Biochemist: What is the target, and where does the nanobody sit?

Structural biologist: It is phosphopantetheine adenylyltransferase, a coenzyme A biosynthesis enzyme, from a Legionellales bacterium. The site is a pocket and the neighbouring helices and loops. All structures and binding effects here are computed, not measured.

Biochemist: The target sequence is: MMKIAIFPGTFNPLTYGHINIAQRASSLFDEVIIAIAKKENEELLLTTKERLSISEDIFSEEKNITPIIFSGLVTDLAREKSSYFIIRGVRTIIDFDYESVMADMNKKLYPEIETVFLMPDEKFKNISSSLVREIAMLGGDISSFVPPSVKLALERKL

The starting nanobody, numbered sequentially like the target, is: DVQLVESGGGLVQAGGSLRLSCAASGFTIRDAVMYWGRQAPGKGREWVSGIFDADDFTAYASSVKGRFTISRDNAKNTLYLQMNNLKPEDTALYYCVKVVPIGSFADPSDRNIHYWGQGTQVTVSS

In silico complex, binder last:
């Protein structure tokens, strides 16, 4: 049986932390779907199309990692893709408290689902999309946190 | 009660040096995400330099790279900014910030909680 895992998020932007989690998941599962949430608002610097395009470029050489756009419930996507696994990254106890509530909710909606928590490598622990956006908007150098394609995309928005 | 108190600012001639300090209380600086920002009169805030893990993963704005060095002393619970070869355009109120990233780092709930110092003035004369 093919094991398909879904890694959902906004990825605004995709960071080395996300890439690390996706790559770690790809060694555990046959396929990993990067499920990019379809959202447009003031807090999202990059459009859904930009986020998808960046992810496709970054994962172009990893054949078992596939970015897609989704809307609605992640559990509905999981049913559609015949997936029983949701990947979430956690760094801290605070992350786990939030994520465990979400995992319980998803289990009620889709009882066959399992949420798999992965911790990023230590060097990526404090990298987050919100930190990257903050540094970029304040004119800082984000080269250590994101791939060049992400850096270029964010610079075009500033 | 998190508190950040900056010191070490002052008036200095171009080419000179200053070392800023940010004394932290209410938390252990060793593992904290912290940065220095600055704001010149009539201008927006600018990110200067940050430190992101216990192994001194650091980053610098291009305008200060090679001239400024961020560091910390865990025993004194104090963040530093060594500023060398100062220029008139470095004139600003310098402030330290503690950042706590909250939420899933792949989700729209991903956000930052900030703790701010009041700042210390640096004035570089030509």
């Amino acid at each position: 049986m093919m094991k398909i895992a879904i890694f959902p998020g906004t990825f605004n932007p995709l960071t080395y932390g996300h890439i690390n989690i996706a790559q770690r998941a790809s060694s555990l599962f046959d396929e990993v779907i990067i499920a990019i949430a379809k959202k447009e608002n003031e807090e999202l610097l990059l459009t859904t199309k930009e986020r998808l395009s960046i992810s496709e470029d970054i994962f172009s050489e990893e054949k078992n990692i596939t970015p897609i756009i989704f809307s609605g419930l992640v559990t509905d996507l999981a049913r559609e893709k015949s997936s029983y696994f949701i990947i979430r990254g956690v760094r801290t106890i605070i992350d786990f408290d939030y994520e465990s509530v979400m995992a319980d909710m998803n289990k009620k909606l889709y009882p066959e689902i399992e949420t798999v928590f992965l911790m990023p490598d230590e060097k990526f622990k404090n990298i987050s999309s919100s930190l990257v956006r903050e540094i970029a908007m304040l004119g800082g150098d984000i080269s250590s946190f994101v791939p060049p394609s992400v850096k270029l995309a964010l610079e075009r928005k500033l | 009660d998190v508190q950040l108190v900056e010191s070490g600012g002052g008036l200095v001639q171009a080419g000179g040096s200053l070392r800023l300090s940010c004394a932290a209380s209410g938390f252990t600086i060793r593992d904290a995400v912290m940065y220095w920002g600055r704001q010149a009169p009539g201008k927006g805030r600018e990110w200067v330099s940050g430190i992101f893990d216990a192994d001194d993963f650091t980053a610098y704005a291009s305008s200060v790279k090679g001239r400024f060095t961020i560091s910390r002393d865990n025993a004194k619970n104090t963040l530093y900014l060594q500023m060398n070869n100062l220029k008139p355009e470095d004139t600003a109120l310098y402030y330290c910030v503690k950042v706590v990233p909250i939420g899933s780092f792949a989700d729209p709930s991903d956000r930052n909680i900030h703790y701010w110092g009041q700042g210390t003035q640096v004035t570089v004369s030509s």

Each trial alters the template, the best design so far. Substitutions are always the binder's, and their contact partners the target's. What does D110E do in CDR3, where the aspartate hydrogen-bonds to Ser129 and Ser130?

Structural biologist: It scores above the starting design and becomes the template. Glu110 keeps the bond to the Ser129 backbone, packs against Ser128 and Ser130, and forms a salt bridge with Arg91, probably thanks to its longer reach.

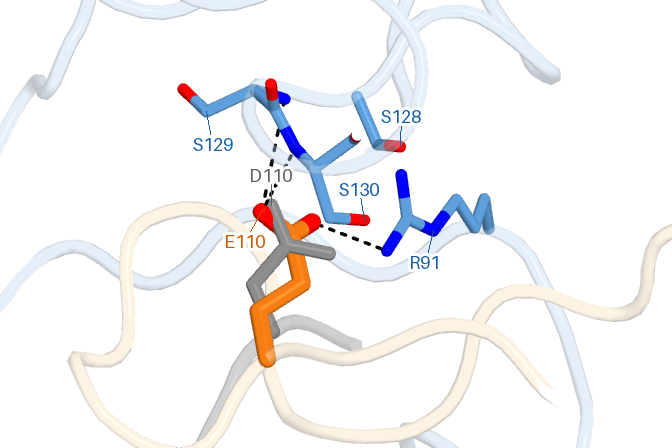
D110E near target Arg91 and Ser128 to Ser130, with the old side chain gray, the new orange and the target blue. Each close-up shows one of several predicted models, with close polar atoms joined by dashes; the text goes by what most predictions agree on, which may be fewer bonds.

Biochemist: Next door, Arg111 only grazes Ser130. What about R111N?

Structural biologist: It ranks far lower, with no reliable binding pose. So faint a contact cannot explain that; perhaps the arginine supports the loop's shape.

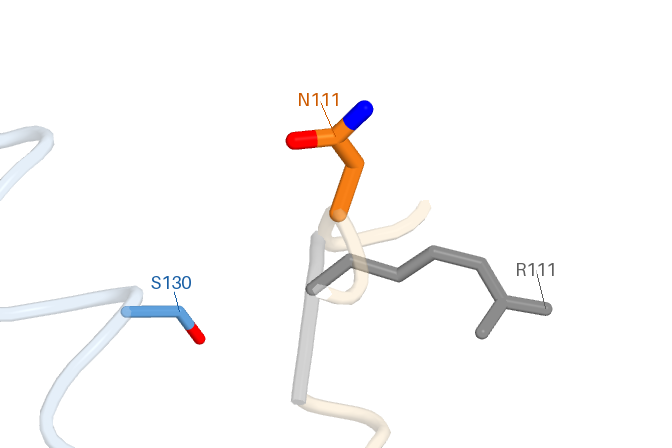
R111N beside target Ser130.

Biochemist: And G103Y, where the CDR3 glycine brushes Arg91 and Asp95?

Structural biologist: Predicted affinity is much lower, and the nanobody's placement becomes uncertain. There may be no room for a ring.

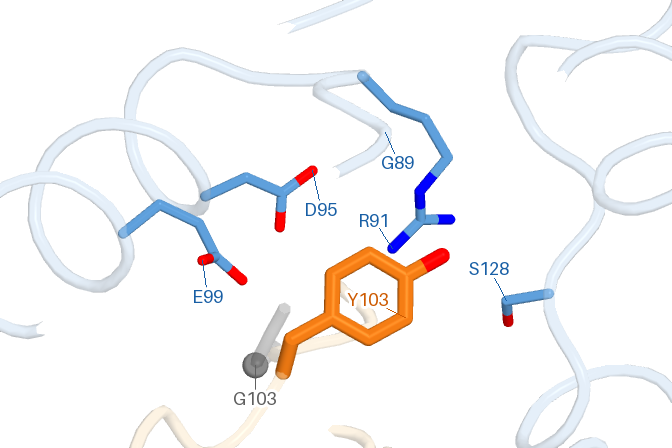
G103Y near target Arg91, Asp95 and Glu99.

Biochemist: In CDR2, Asp53 lightly touches Glu122, Lys123 and Asn126. How does D53W fare?

Structural biologist: It scores below the template. Trp53 packs against Lys123 and Asn126, but this polar patch seems not to reward a large aromatic group.

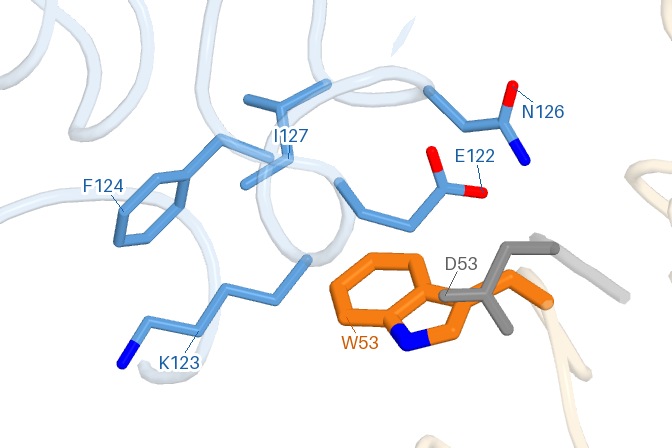
D53W near target Glu122, Lys123 and Asn126.

Biochemist: What if Gly103, beside Arg91 and Asp95, takes the substitution G103L?

Structural biologist: That is expected to reduce affinity sharply, and no dependable pose emerges. As with tyrosine, bulk is the likely problem.

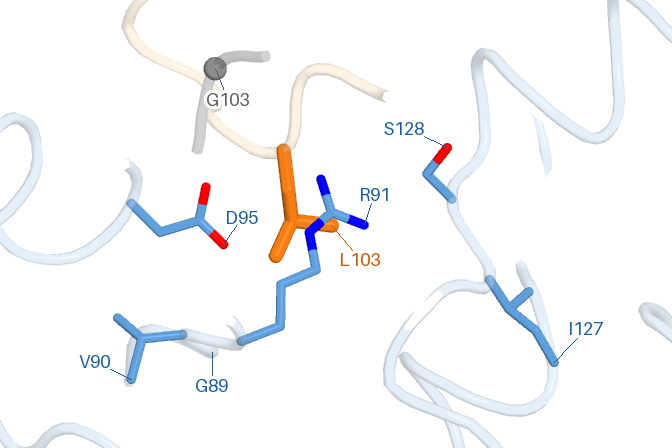
G103L overlaid on the template's pose, near target Arg91 and Asp95.

Biochemist: E110Y replaces the glutamate that pairs with Arg91 and contacts Ser128 to Ser130. What follows?

Structural biologist: It ranks lower. Tyr110 packs against Tyr98 instead, and the backbone bonds from binder Phe105 to Arg88 and binder Ala106 to Thr10 disappear. Losing the salt bridge may unsettle the loop.

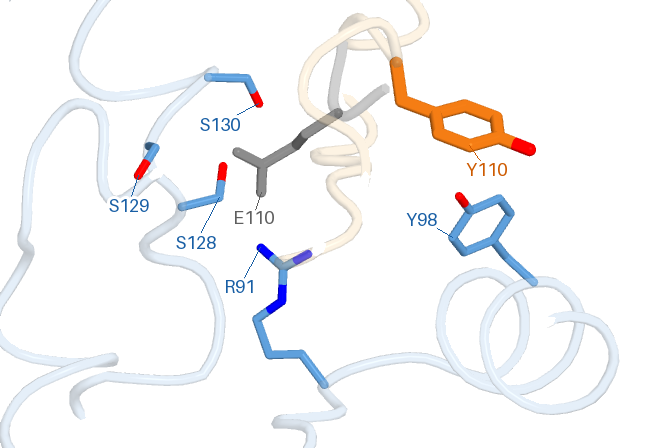
E110Y near target Arg91, Tyr98 and Ser130.

Biochemist: Asn112 in CDR3 hydrogen-bonds to Ser130 and Glu134. What about N112D?

Structural biologist: Predicted affinity is far lower, without a trustworthy pose. Aspartate has a similar shape, but lacks the amide's hydrogen-bond donor and would probably repel Glu134.

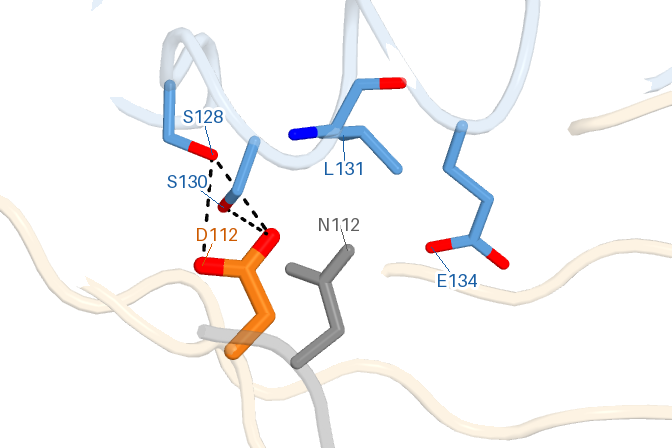
N112D near target Ser130 and Glu134.

Biochemist: Another trial combines V33R, S109L, R111L and N112M. Val33 in CDR1 rests on Asn126 and Leu131, Ser109 has no steady partner, Arg111 skims Ser130, and Asn112 bonds to Ser130 and Glu134.

Structural biologist: The combination scores far below the template and has no clear pose. Losing the Asn112 amide is one plausible cause, but no substitution is isolated.

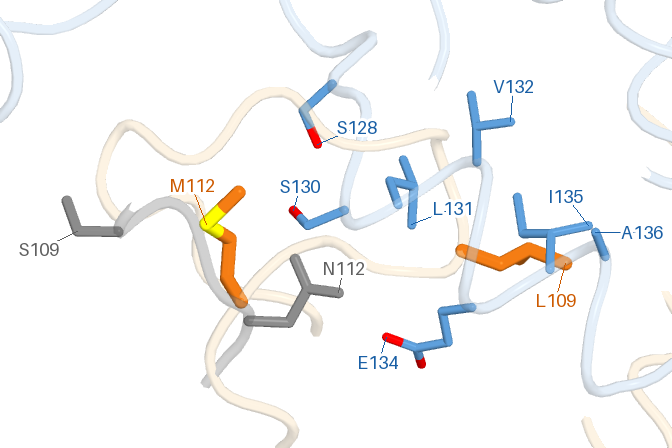
N112M and S109L overlaid on the template's pose, near target Ser130 and Glu134.

Biochemist: And V33Y alone, at that contact with Asn126 and Leu131?

Structural biologist: It ranks much lower, with the binding position unresolved. The space probably suits only a small side chain.

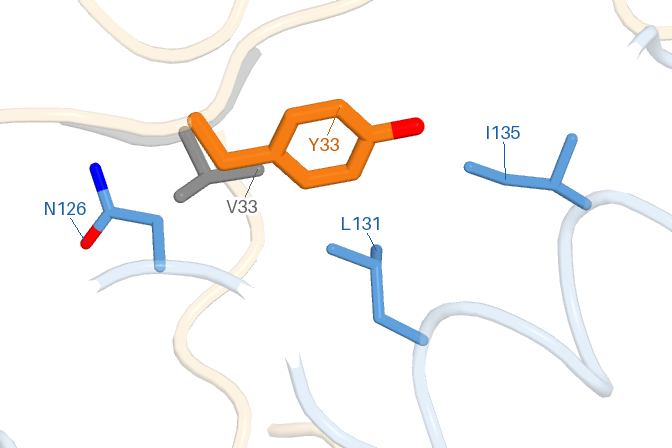
V33Y near target Asn126, Leu131 and Ile135.

Biochemist: Consider Y35R, F105D, A106N and R111S together. Tyr35 in CDR1 bonds to Glu134, and Arg111 grazes Ser130. In CDR3, Phe105 lies against Gly17, His18, Gly89 and Arg91, while Ala106 touches Phe11 and pairs backbones with Thr10.

Structural biologist: Predicted affinity is much lower, and no convincing pose remains. Swapping the pocket-filling ring for a charge could be costly, though the effects cannot be separated.

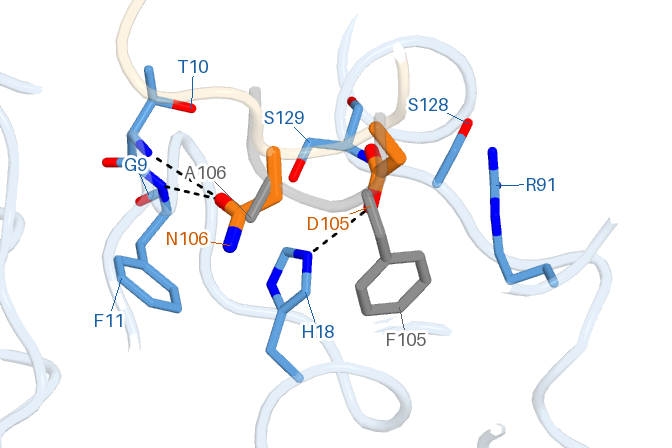
F105D and A106N near target Thr10, Phe11, His18 and Arg91.

Biochemist: His114 in CDR3 packs against Glu134 and hydrogen-bonds to it. What does H114R do?

Structural biologist: It is expected to reduce affinity. Arg114 makes a salt bridge with Glu134, but the one between binder Lys65 and Asp141 is lost. The longer side chain may shift the nanobody.

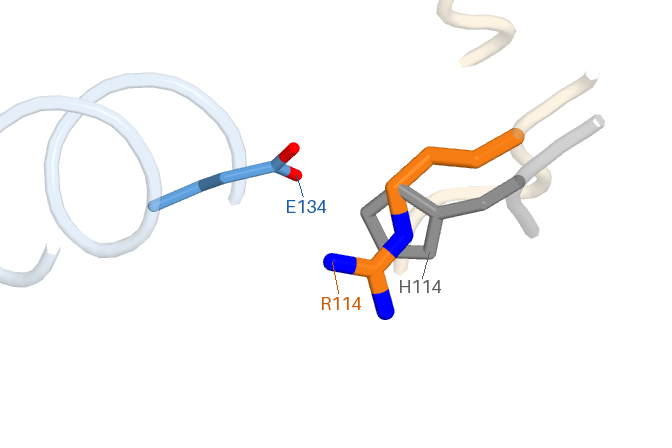
H114R beside target Glu134.

Biochemist: What about D31G, Y35H, D53E and S104N? Asp31 in CDR1 brushes Asn126, Asp53 brushes Glu122, Lys123 and Asn126, Tyr35 bonds to Glu134, and Ser104 in CDR3 touches Tyr98 and bonds to Glu99.

Structural biologist: They rank far lower, with no secure placement. Disrupted hydrogen bonds could contribute, but the cause is unresolved.

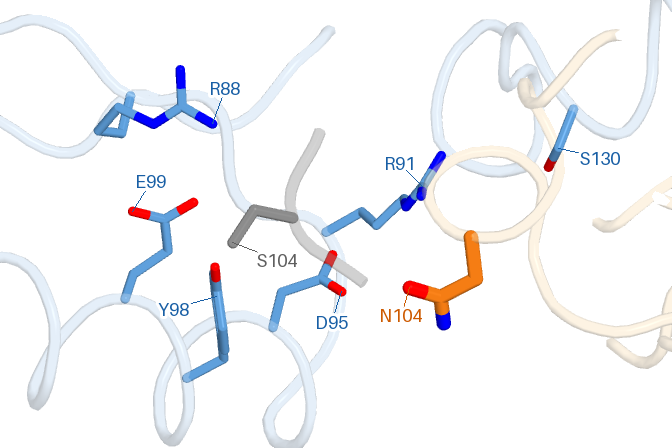
S104N overlaid on the template's pose, near target Tyr98 and Glu99.

Biochemist: Val99, at the base of CDR3, just reaches Leu131 and Glu134. And V99M?

Structural biologist: It scores far below the template and lacks a reliable pose. Those slight contacts explain little; methionine might disturb the loop's footing.

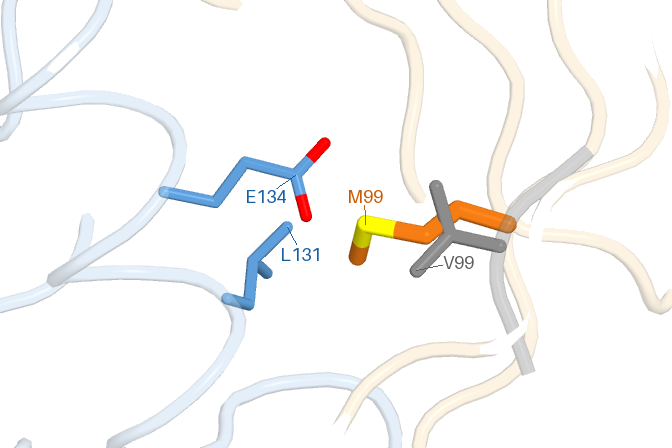
V99M near target Leu131 and Glu134.

Biochemist: What of A106N by itself, where alanine touches Phe11 and pairs with the Thr10 backbone?

Structural biologist: It is expected to enhance affinity and becomes the template. Asn106 keeps those contacts, packs against Gly9, and adds hydrogen bonds to His18 and the backbone of Thr10 and Phe11. Its amide apparently satisfies polar groups that a methyl cannot. The earlier combination concealed this benefit.

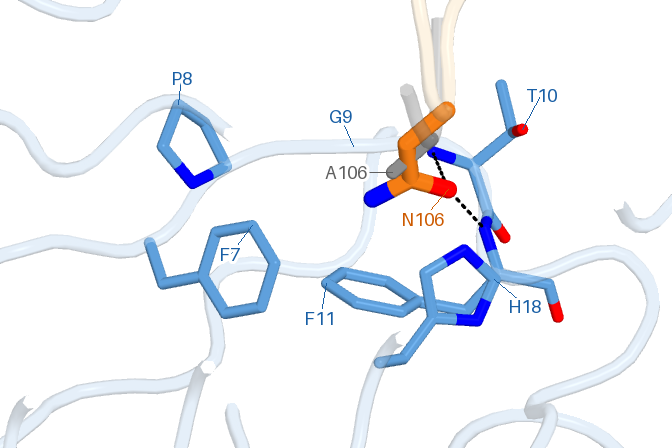
A106N near target Gly9, Thr10, Phe11 and His18.

Biochemist: Now take D53S and A54S in CDR2, with P101L and I113E in CDR3. Asp53 skims Glu122, Lys123 and Asn126; the others have no steady contacts.

Structural biologist: Predicted affinity is higher, and all four enter the template. Ser54 hydrogen-bonds to Glu122 and Leu101 packs against Asn126 and Ser128, while Ser53 only grazes Asn126 and Glu113 has no lasting partner. The new contacts may help, as may removing an acid near Glu122, but the credit belongs to the set.

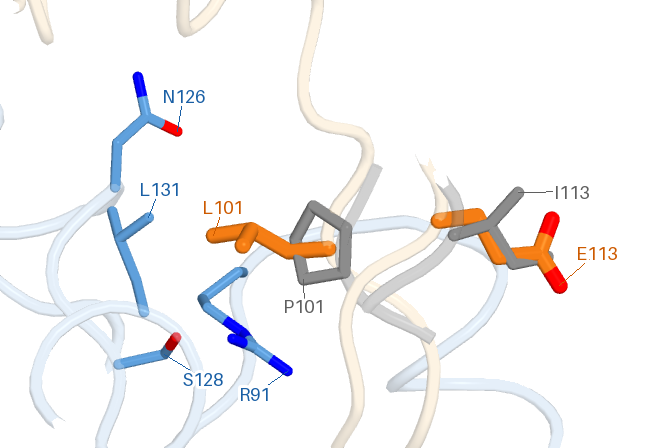
P101L and I113E, with target Asn126, Ser128 and Leu131.

Biochemist: How about Y35S, T58E, L101I and S104V? Tyr35 bonds to Glu134, Thr58 in CDR2 brushes Ser144, Leu101 rests on Asn126 and Ser128, and Ser104 on Tyr98.

Structural biologist: This variant ranks much lower, with an uncertain pose. Every set replacing Tyr35 so far does likewise, which suggests it matters without proving it.

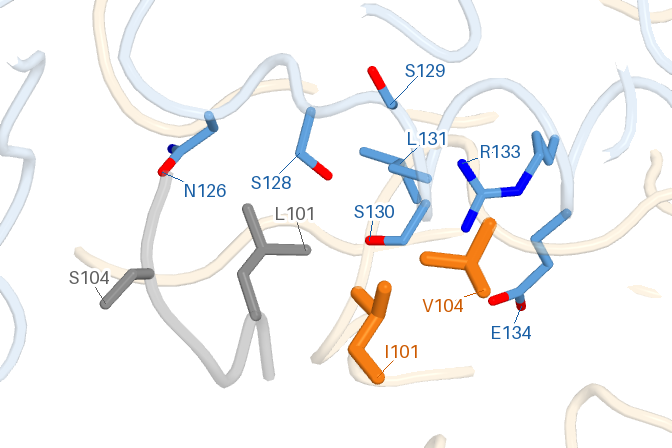
S104V and L101I overlaid on the template's pose, with target Asn126 and Ser128.

Biochemist: And D55G, D56G, F57S and E110D? In CDR2, Asp55 grazes Lys123, Asp56 has no steady contact, and Phe57 covers Ile127, Ser144 and Phe145. Glu110 pairs with Arg91.

Structural biologist: They are expected to reduce affinity greatly. None of the three new CDR2 residues holds a contact, and Asp110 returns to Ser129 and Ser130. Losing both the aromatic packing and the salt bridge probably contributes.

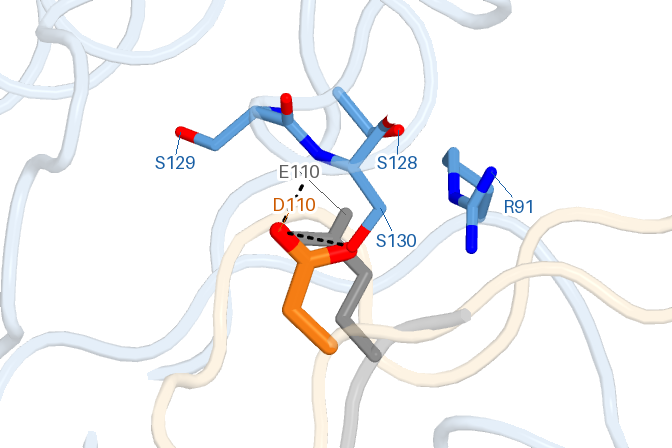
E110D near target Arg91, Ser129 and Ser130.

Biochemist: What about V33A, G103D, P108G and E110Y? Val33 touches Asn126, Pro108 in CDR3 touches Thr10, and both the Gly103 backbone and Glu110 engage Arg91.

Structural biologist: The set scores below the template. Ala33 still touches Asn126, Asp103 keeps the backbone bond and adds a bond to Ser130, and Gly108's backbone bonds to Arg133. Position 103 can therefore hold a short polar side chain here. Tyr110 merely brushes Ser130, and the missing salt bridge is a likely cost.

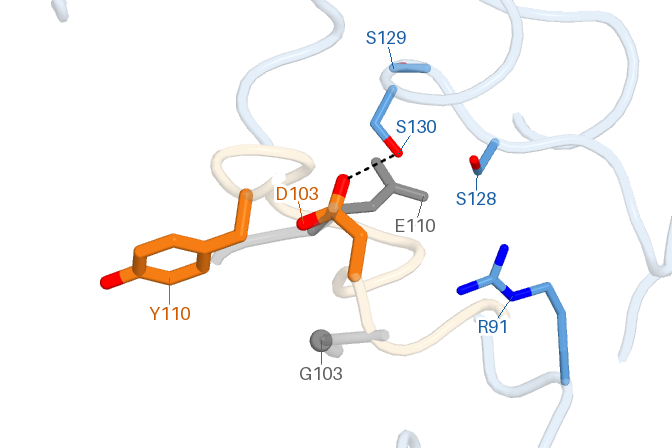
G103D and E110Y near target Arg91 and Ser130.

Biochemist: Which design is best overall?

Structural biologist: The one carrying D53S, A54S, P101L, A106N, D110E and I113E. It ranks far higher than the start, and its interface is confidently predicted.

Its sequence is: DVQLVESGGGLVQAGGSLRLSCAASGFTIRDAVMYWGRQAPGKGREWVSGIFSSDDFTAYASSVKGRFTISRDNAKNTLYLQMNNLKPEDTALYYCVKVVLIGSFNDPSERNEHYWGQGTQVTVSS

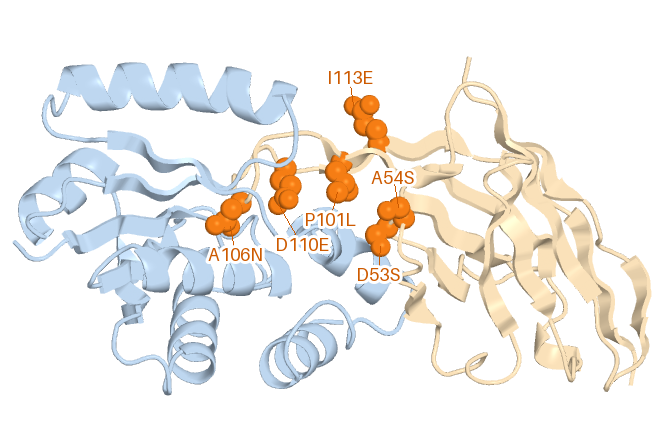
The final complex, target pale blue and binder pale orange, with side chains that differ from the start as orange spheres.

Biochemist: So what does this target want from a binder?

Structural biologist: The predictions favor a CDR3 that fills the pocket and matches its polar groups: an aromatic Phe105 against His18, Gly89 and Arg91, an amide at 106 for Thr10, Phe11 and His18, and a long acid at 110 for Arg91. Neutral hydrogen-bonding side chains, the binder's Tyr35, Asn112 and His114, suit Glu134.

Outside the pocket, binder Trp47, Phe52 and Phe57 cover the hydrophobic surface of Leu131, Ile135, Leu138 and Phe145, though none is tested alone. Binder Ser54 and Leu101 add contacts as part of a favorable set.

The predictions disfavor bulk at binder positions 33, 53, 99 and 103, an acid at 112, arginine at 114, and replacing Arg111, despite how little it touches the target.